The target is a DNA-binding protein from Actinomycetes.

Target sequence: MHQHSHDHCTMLTIVEAARILRVAVATTRYWRQIDYGPRSFKVGRHVRYWECEVRDWLQQLSSPPQRPVWAER

Starting nanobody binder, numbered sequentially along its chain: QVQLVESGGGLVQAGASLRLSCAASGSLDSVEIVMMGWYRQAPGKQRELVAAILDLGGAANYADSVKGRFTISRDRAKNMVYLQMNSLKPEDTAVYYCNFRYAYEDKLYNSWGQGTQVTVSS

This is the structural model for those sequences.
Amino acid sequence: MHQHSHDHCTMLTIVEAARILRVAVATTRYWRQIDYGPRSFKVGRHVRYWECEVRDWLQQLSSPPQRPVWAER
Amino acid sequence: QVQLVESGGGLVQAGASLRLSCAASGSLDSVEIVMMGWYRQAPGKQRELVAAILDLGGAANYADSVKGRFTISRDRAKNMVYLQMNSLKPEDTAVYYCNFRYAYEDKLYNSWGQGTQVTVSS
């Protein structure tokens, strides 16, 4: 079982996630379309992120290149 | 906002290699590059993705027909993107286009080059 407790993690809007990622919101939206970037989920109609997952995803970018995980449409 | 110029195409024999280059210029300080890629179009066919690389993280995606033979790379400092094409086949004959996808004022835009011809003879 993964340690994915969010008791100490902030739920973010897409704008807040983009700010942490240091990219345009348009970039973050595009990433969602191609299944790239940190995991997102919906609360009602609203896209949300866990801050810890956004930061973990950024940390993984400093690792050796991974296999492609996105498709161009 | 972003102008692209491709180079490096030509006529080669099957099995040869070519390296395509794409130089970006223009208002580069005011845009956020999101994706850089190469597409190709053979006569009578639709334009198809060959290879693309995401700016943040550098994840690359390749058409199945070129996997293992083609490599996309970039030089962020020079605003260049490259396509190394090895083990060329006659089926690779096409006009190759560079594409930059970028964000500006919270909208996505695409810039395309004029294309460079690659012809592979048997």
């Amino acid at each position: 079982m993964h340690q994915h407790s969010h008791d100490h993690c902030t739920m973010l809007t897409i704008v807040e996630a983009a700010r942490i990622l240091r990219v345009a919101v348009a970039t973050t939206r595009y990433w969602r379309q191609i299944d790239y970037g940190p995991r997102s989920f919906k609360v009602g109609r609203h896209v949300r992120y866990w801050e810890c997952e956004v930061r973990d995803w950024l940390q993984q970018l400093s690792s050796p290149p991974q296999r492609p995980v996105w498709a161009e449409r | 906002q972003v102008q692209l110029v491709e180079s490096g195409g030509g006529l080669v024999q099957a099995g040869a290699s070519l390296r395509l280059s794409c130089a970006a210029s223009g208002s580069l300080d005011s845009v956020e590059i999101v994706m850089m890629g190469w597409y190709r179009q053979a006569p009578g066919k639709q334009r198809e993705l060959v290879a693309a690389i995401l700016d943040l993280g550098g994840a690359a995606n390749y058409a199945d027909s070129v996997k293992g033979r083609f490599t996309i790379s970039r030089d962020r400092a020079k605003n260049m993107v490259y396509l190394q094409m090895n083990s060329l086949k006659p089926e690779d004959t096409a006009v190759y286009y560079c594409n930059f996808r970028y964000a500006y004022e919270d909208k996505l835009y695409n810039s395309w080059g004029q294309g460079t011809q690659v012809t592979v003879s048997s």

All structures and outcomes here come from a prediction model rather than experiment, and real binding may differ.

Trial 1 makes the substitution L56F in the binder's CDR2. Leu56 packs against the target's Trp31, Trp57 and Leu61, and its backbone hydrogen-bonds to Tyr36. The change is predicted to be tolerated, with no clear gain, so the starting design remains the running best. Phe56 keeps those contacts and also reaches the target's Val23 and Leu58. This hydrophobic pocket seems to have room for a ring, but binder contacts lost elsewhere, Leu49 with Glu72 and Leu108 with Ala26, may offset the extra packing.

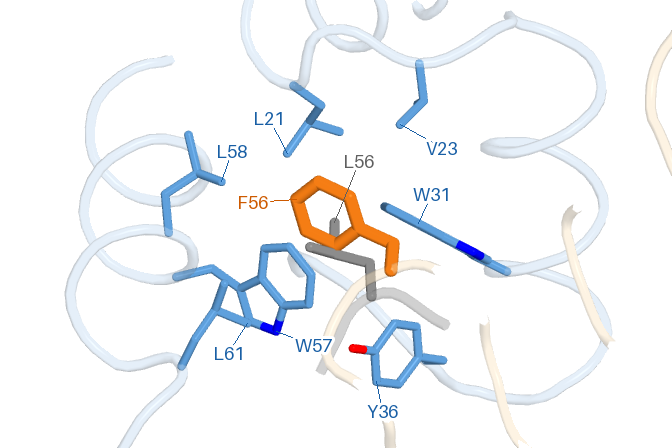
L56F beside target Val23, Trp31, Tyr36, Trp57, Leu58 and Leu61, with the old side chain gray, the new one orange and the target's residues blue. Only one of the repeated predictions is pictured each time, with dashes for its possible hydrogen bonds; some don't hold up in repeat predictions, and the text doesn't count them.

Trial 2 combines A60K in CDR2 with D106G and L108A in CDR3. Ala60 only grazes the target's Trp70. Asp106 hydrogen-bonds to the target's Ala26 backbone and forms a salt bridge with Arg29, while Leu108 rests on Ala26 and Tyr30. The set is predicted to be severely damaging, and no reliable complex emerges. Removing both a charge pair and hydrophobic cover from one target helix is a plausible cause.

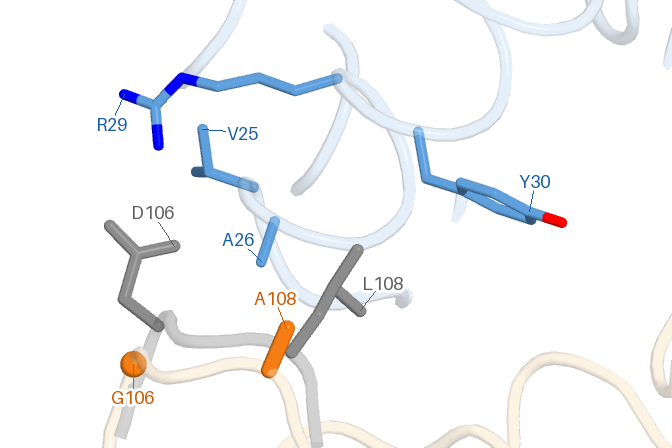
D106G and L108A laid onto the earlier pose, near target Val25, Ala26, Arg29 and Tyr30.

Trial 3 pairs G58Q and N61D in CDR2. Gly58 has no lasting contact, and Asn61 lies against the target's Trp70. The pair is expected to hurt greatly. The model cannot place the binder with confidence, so the cause is uncertain: the loop may need glycine's flexibility, or a carboxylate may sit poorly against tryptophan.

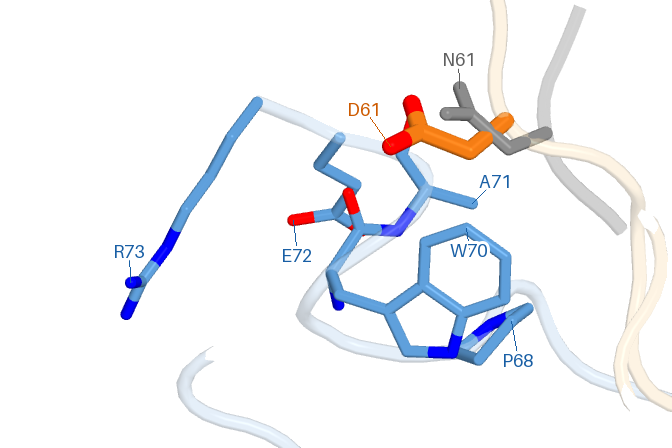
N61D near target Pro68, Trp70 and Glu72.

Trial 4 brings together E32L and L108Q. Glu32, in CDR1, packs on the target's Val23 and Ala24 and hydrogen-bonds to the Ala24 backbone and to Thr27. Leu108 covers the target's Ala26 and Tyr30. This variant comes out far behind in the prediction, without a dependable binding position. One substitution removes hydrogen-bonding atoms and the other puts an amide on a hydrophobic contact, and either could matter.

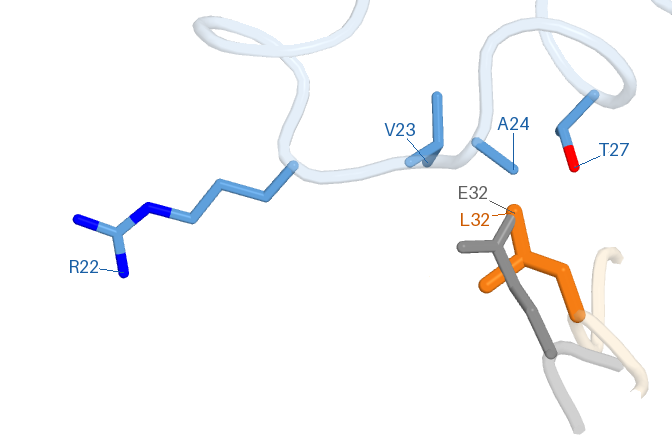
E32L beside target Val23, Ala24 and Thr27.

Trial 5 is R101K, in CDR3. Arg101 packs on and hydrogen-bonds to the target's Tyr30, and forms a salt bridge with Glu72. The substitution is predicted to improve binding and joins the running best. Lys101 keeps only the Tyr30 packing. The binder's Met35 now meets that ring too, while Leu108 loses Ala26. The slimmer lysine may let its neighbors settle around the tyrosine, though the contacts alone do not explain the gain.

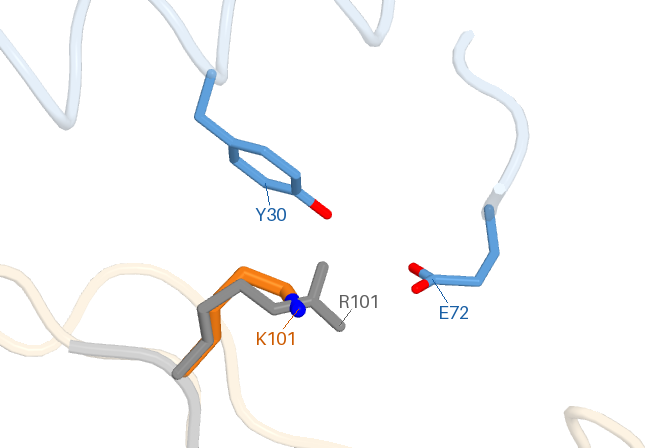
R101K with target Tyr30 and Glu72.

Trial 6 introduces E32H, L56F and L108F. Glu32 bonds to the target's Ala24 and Thr27, Leu56 occupies the Trp31 pocket, and Leu108 rests on Tyr30. Together they are predicted to impair binding severely, and the binder's placement becomes uncertain. Since L56F was tolerated alone, suspicion falls on the rings at 32 and 108, which may fit poorly where flexible chains sat.

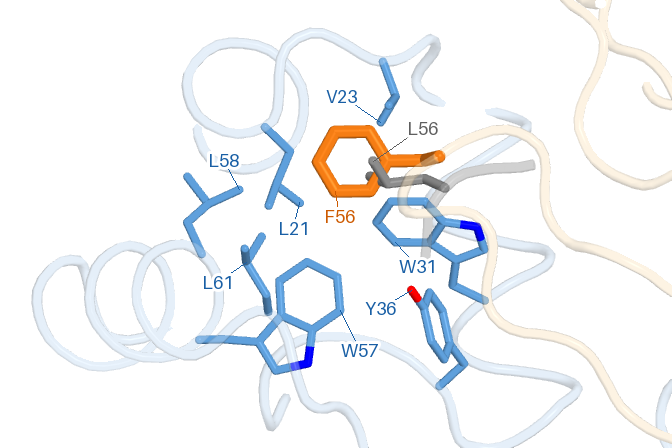
L56F among target Val23, Trp31, Trp57, Leu58 and Leu61.

Trial 7 combines E32L, A52I and L56Q. Besides Glu32 at the target's Ala24 and Thr27 and Leu56 in its Trp31 pocket, this involves Ala52, a CDR2 residue touching the target's Trp70. The combination is expected to hurt badly, and no credible complex forms in the model. Lost hydrogen bonds, crowding at 52 and a polar group in a hydrophobic pocket are all possible causes.

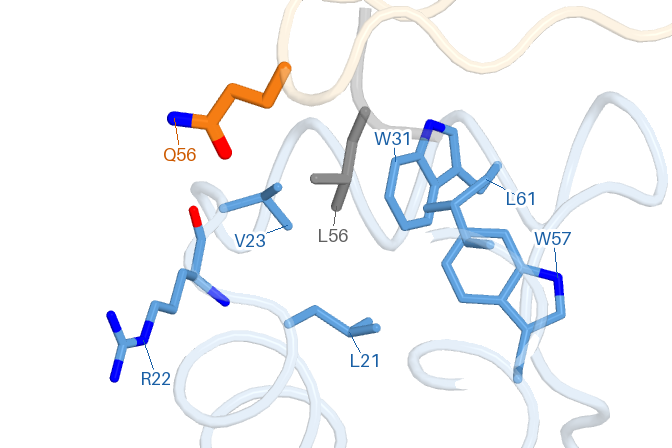
L56Q near target Val23, Trp31, Trp57 and Leu61.

Trial 8 alters CDR2 with G57E, G58V and N61G. Gly57 brushes the target's Tyr36 and Leu61, Gly58 has no stable partner, and Asn61 packs on Trp70. These changes are predicted to weaken binding greatly. Glu57 finds no steady contact, Val58 skims the target's Leu61 and Gln66, and Gly61 skims Pro68 and Trp70. Although the binder's Asp106 picks up Val25, its Leu56 loses both the Tyr36 hydrogen bond and the Trp57 contact. Replacing the glycines may distort the turn that positions this leucine.

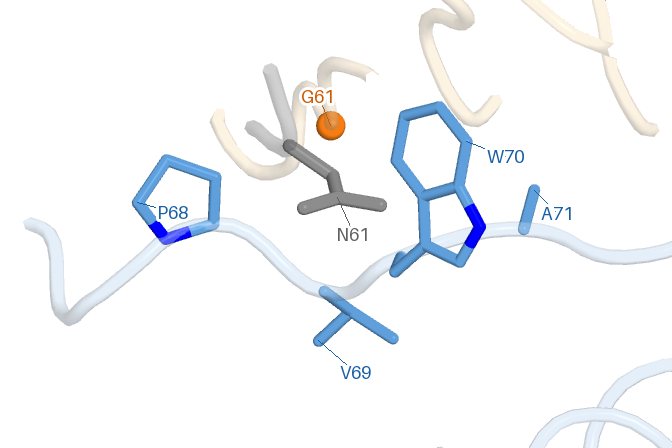
N61G near target Pro68 and Trp70.

Trial 9 pairs L54I with L108A. Leu54, in CDR2, packs against the target's Ile34, Tyr36 and Trp70, and Leu108 against Tyr30. The pair comes out far behind in the prediction, with no trustworthy pose. Isoleucine preserves size and hydrophobicity, whereas alanine probably leaves Tyr30 partly uncovered.

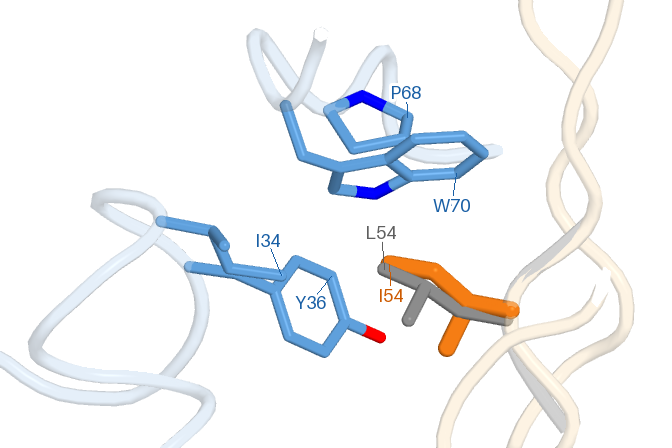
L54I beside target Ile34, Tyr36 and Trp70.

Trial 10 combines L54I with A60T. Leu54 has the same target partners as before, and Ala60 lightly touches the target's Pro68. The pair is predicted to be advantageous, and both substitutions enter the running best. Ile54 packs on the target's Tyr36, Thr60 has no lasting contact, and the binder's Leu56 loses Trp57. These contacts do not account for the gain, and neither substitution can be credited alone. The result does suggest that L108A was the main liability in trial 9.

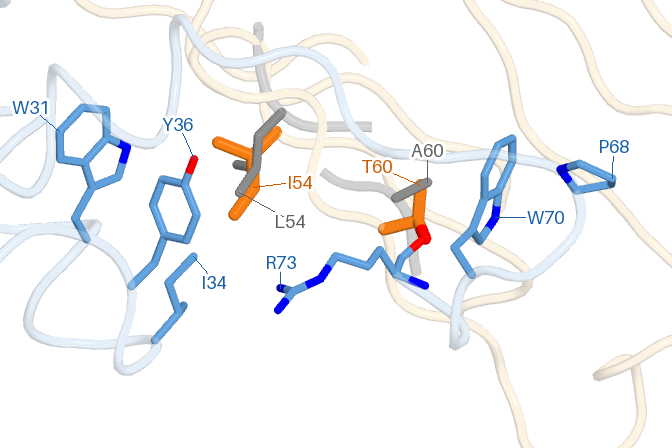
L54I and A60T near target Ile34, Tyr36, Pro68 and Trp70.

Trial 11 makes E32L alone, replacing the glutamate that bonds to the target's Ala24 backbone and Thr27. It is predicted to impair binding. Leu32 only grazes the target's Val23 and Ala24, and new packing of the binder's Met35 and Ile54 on Trp70 does not compensate. The site appears to need the carboxylate's hydrogen bonds, which leucine cannot make.

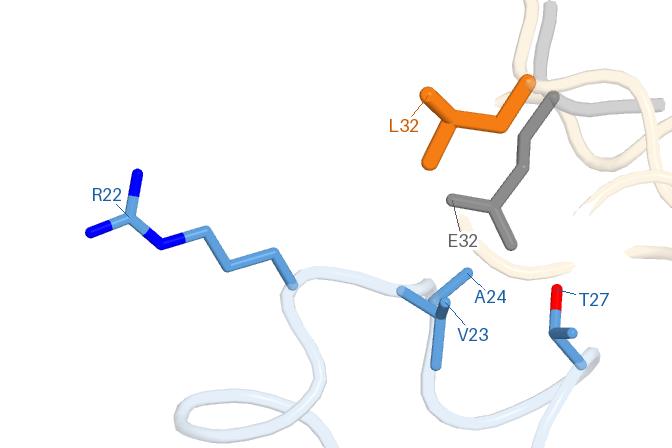
E32L with target Arg22, Val23, Ala24 and Thr27.

Trial 12 introduces M35E in CDR1 and K107E and Y109R in CDR3. Met35 packs on the target's Tyr30, Lys107 brushes Ala26, and Tyr109 has no steady partner. The set comes out ahead in the prediction, and all three are carried into the running best. Glu35 retains the Tyr30 packing and adds a hydrogen bond to it, while Glu107 and Arg109 stay as peripheral as their predecessors. That bond is the likeliest explanation, although the altered CDR3 charges could also contribute.

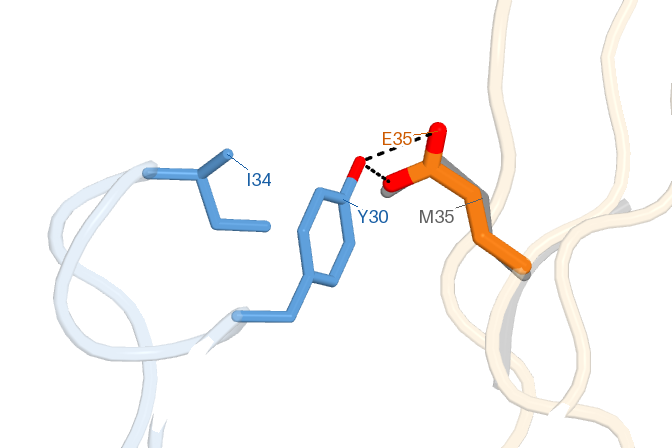
M35E beside target Tyr30 and Ile34.

Trial 13 combines E32N, V34L and L108Y. Glu32 bonds to the target's Ala24 and Thr27, Val34 in CDR1 packs on Thr27 and Tyr30, and Leu108 on Tyr30. The combination is predicted to be very damaging. Asn32, shorter than glutamate, merely brushes its partners, while Leu34 keeps valine's contacts. Tyr108 packs on and hydrogen-bonds to the target's Ala26 and Tyr30, but the binder shifts: Lys101 leaves Tyr30, and Asp106 loses its Ala26 bond and Arg29 salt bridge. The added bulk may displace more than it contributes.

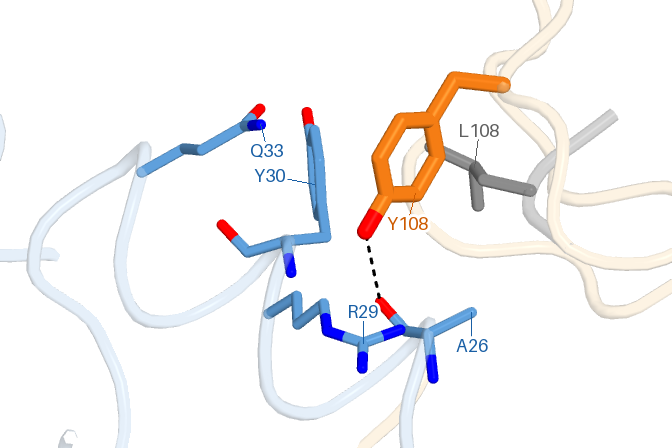
L108Y near target Ala26, Arg29 and Tyr30.

Trial 14 pairs V34N with L56F. Val34 sits against the target's Thr27 and Tyr30, and Leu56 against Trp31 and Leu61. The pair is expected to hurt substantially. Asn34 keeps the packing and adds a hydrogen bond to Thr27, and Phe56 fills the pocket as in trial 1. The contacts therefore look no poorer. Because L56F was neutral in the starting design, asparagine is the likelier culprit, perhaps because burying an amide costs more than its new bond repays.

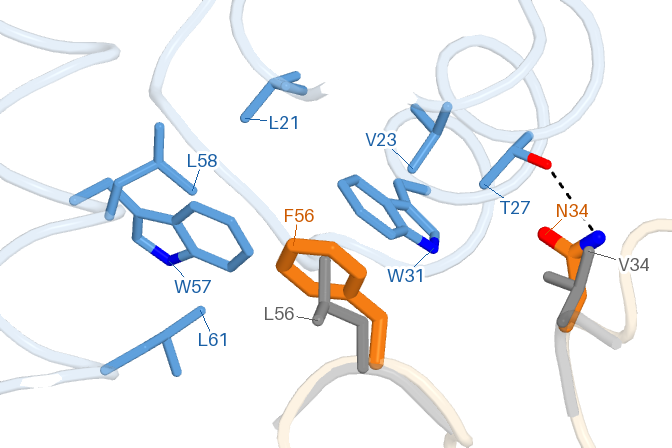
L56F and V34N near target Val23, Thr27, Trp31, Trp57 and Leu61.

Trial 15 makes E32Q, G57S and D106L. Glu32 holds the target's Ala24 and Thr27, and Gly57 skims Tyr36 and Leu61. Asp106 now hydrogen-bonds to the target's Val25, Ala26 and Arg29 as well as forming the salt bridge. The prediction puts this variant far behind. The binder docks differently, with Gln32 on the target's Arg22, Ser57 just reaching Glu51, and the Leu106 backbone bonded to Trp31. Losing both carboxylates probably removes the anchors that set its orientation.

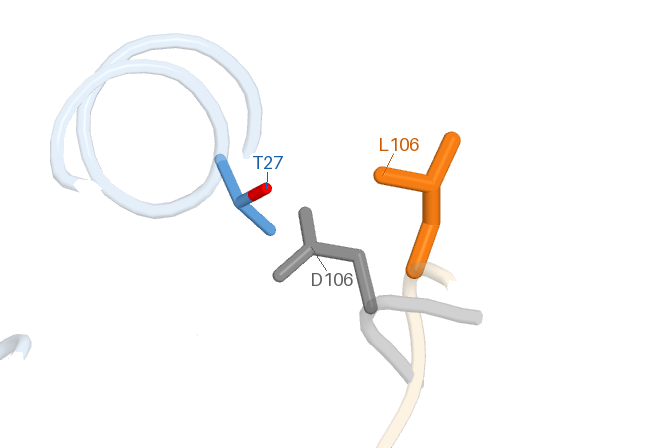
D106L and target Thr27, with the old binder laid onto the new pose.

Trial 16 combines L56S and L108A. These leucines pack on the target's Trp31 and Leu61, and on its Tyr30, respectively. The pair is predicted to weaken binding sharply, and the model settles on no convincing complex. Both replacements are probably too small to cover these hydrophobic surfaces.

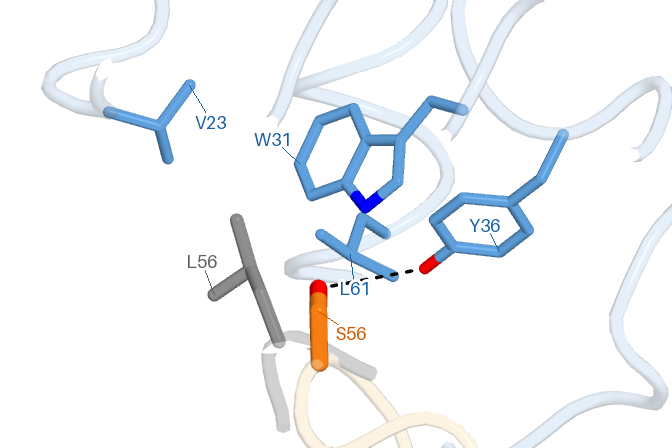
L56S near target Val23, Trp31, Tyr36 and Leu61.

Trial 17 is L108K, again changing the leucine on the target's Tyr30. It is predicted to impair binding, so the running best stands. Lys108 still packs on the ring, and the binder's Ala59 gains a contact with Trp70. The contacts offer no clear explanation, but a flexible, charged chain may cover tyrosine less well than compact leucine.

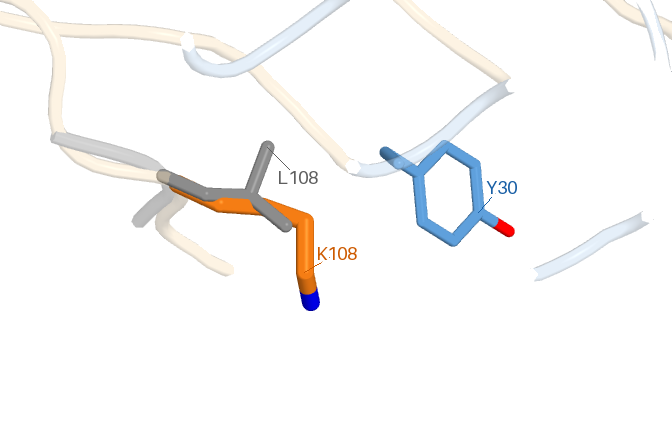
L108K against target Tyr30.

The overall best is the design from trial 12, carrying M35E, L54I, A60T, R101K, K107E and Y109R. It is predicted to bind far better than the start, with a confidently modelled interface.

Its sequence: QVQLVESGGGLVQAGASLRLSCAASGSLDSVEIVEMGWYRQAPGKQRELVAAIIDLGGATNYADSVKGRFTISRDRAKNMVYLQMNSLKPEDTAVYYCNFKYAYEDELRNSWGQGTQVTVSS

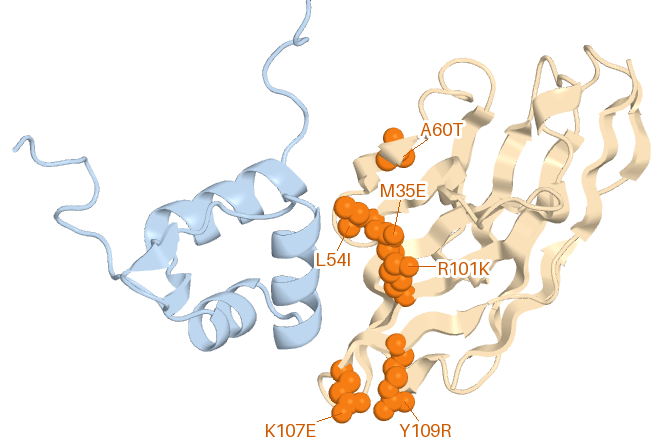
The whole final complex, with the target pale blue, the binder pale orange and side chains that differ from the start as orange spheres.

The predictions favor a binder that surrounds the target's Tyr30, using a small hydrophobic valine at 34, a hydrogen-bonding glutamate at 35, lysine rather than arginine at 101, and leucine at 108. They also favor acidic anchors: the binder's Glu32 for the target's Ala24 backbone and Thr27, and its Asp106 for the Val25–Ala26 backbone and Arg29. In CDR2, they favor isoleucine at 54 against the target's Ile34 and Tyr36, and leucine at 56 against Trp31 and Leu61, with its backbone bonded to Tyr36. Phenylalanine at 56 is tolerated alone but brings no predicted gain.

They disfavor replacing Glu32 or Leu108, where every variant falls behind, including the single substitutions. With less certainty, because these changes came in groups, they also disfavor removing Asp106, putting polar side chains at 34 or 56, and replacing the glycines at 57 and 58.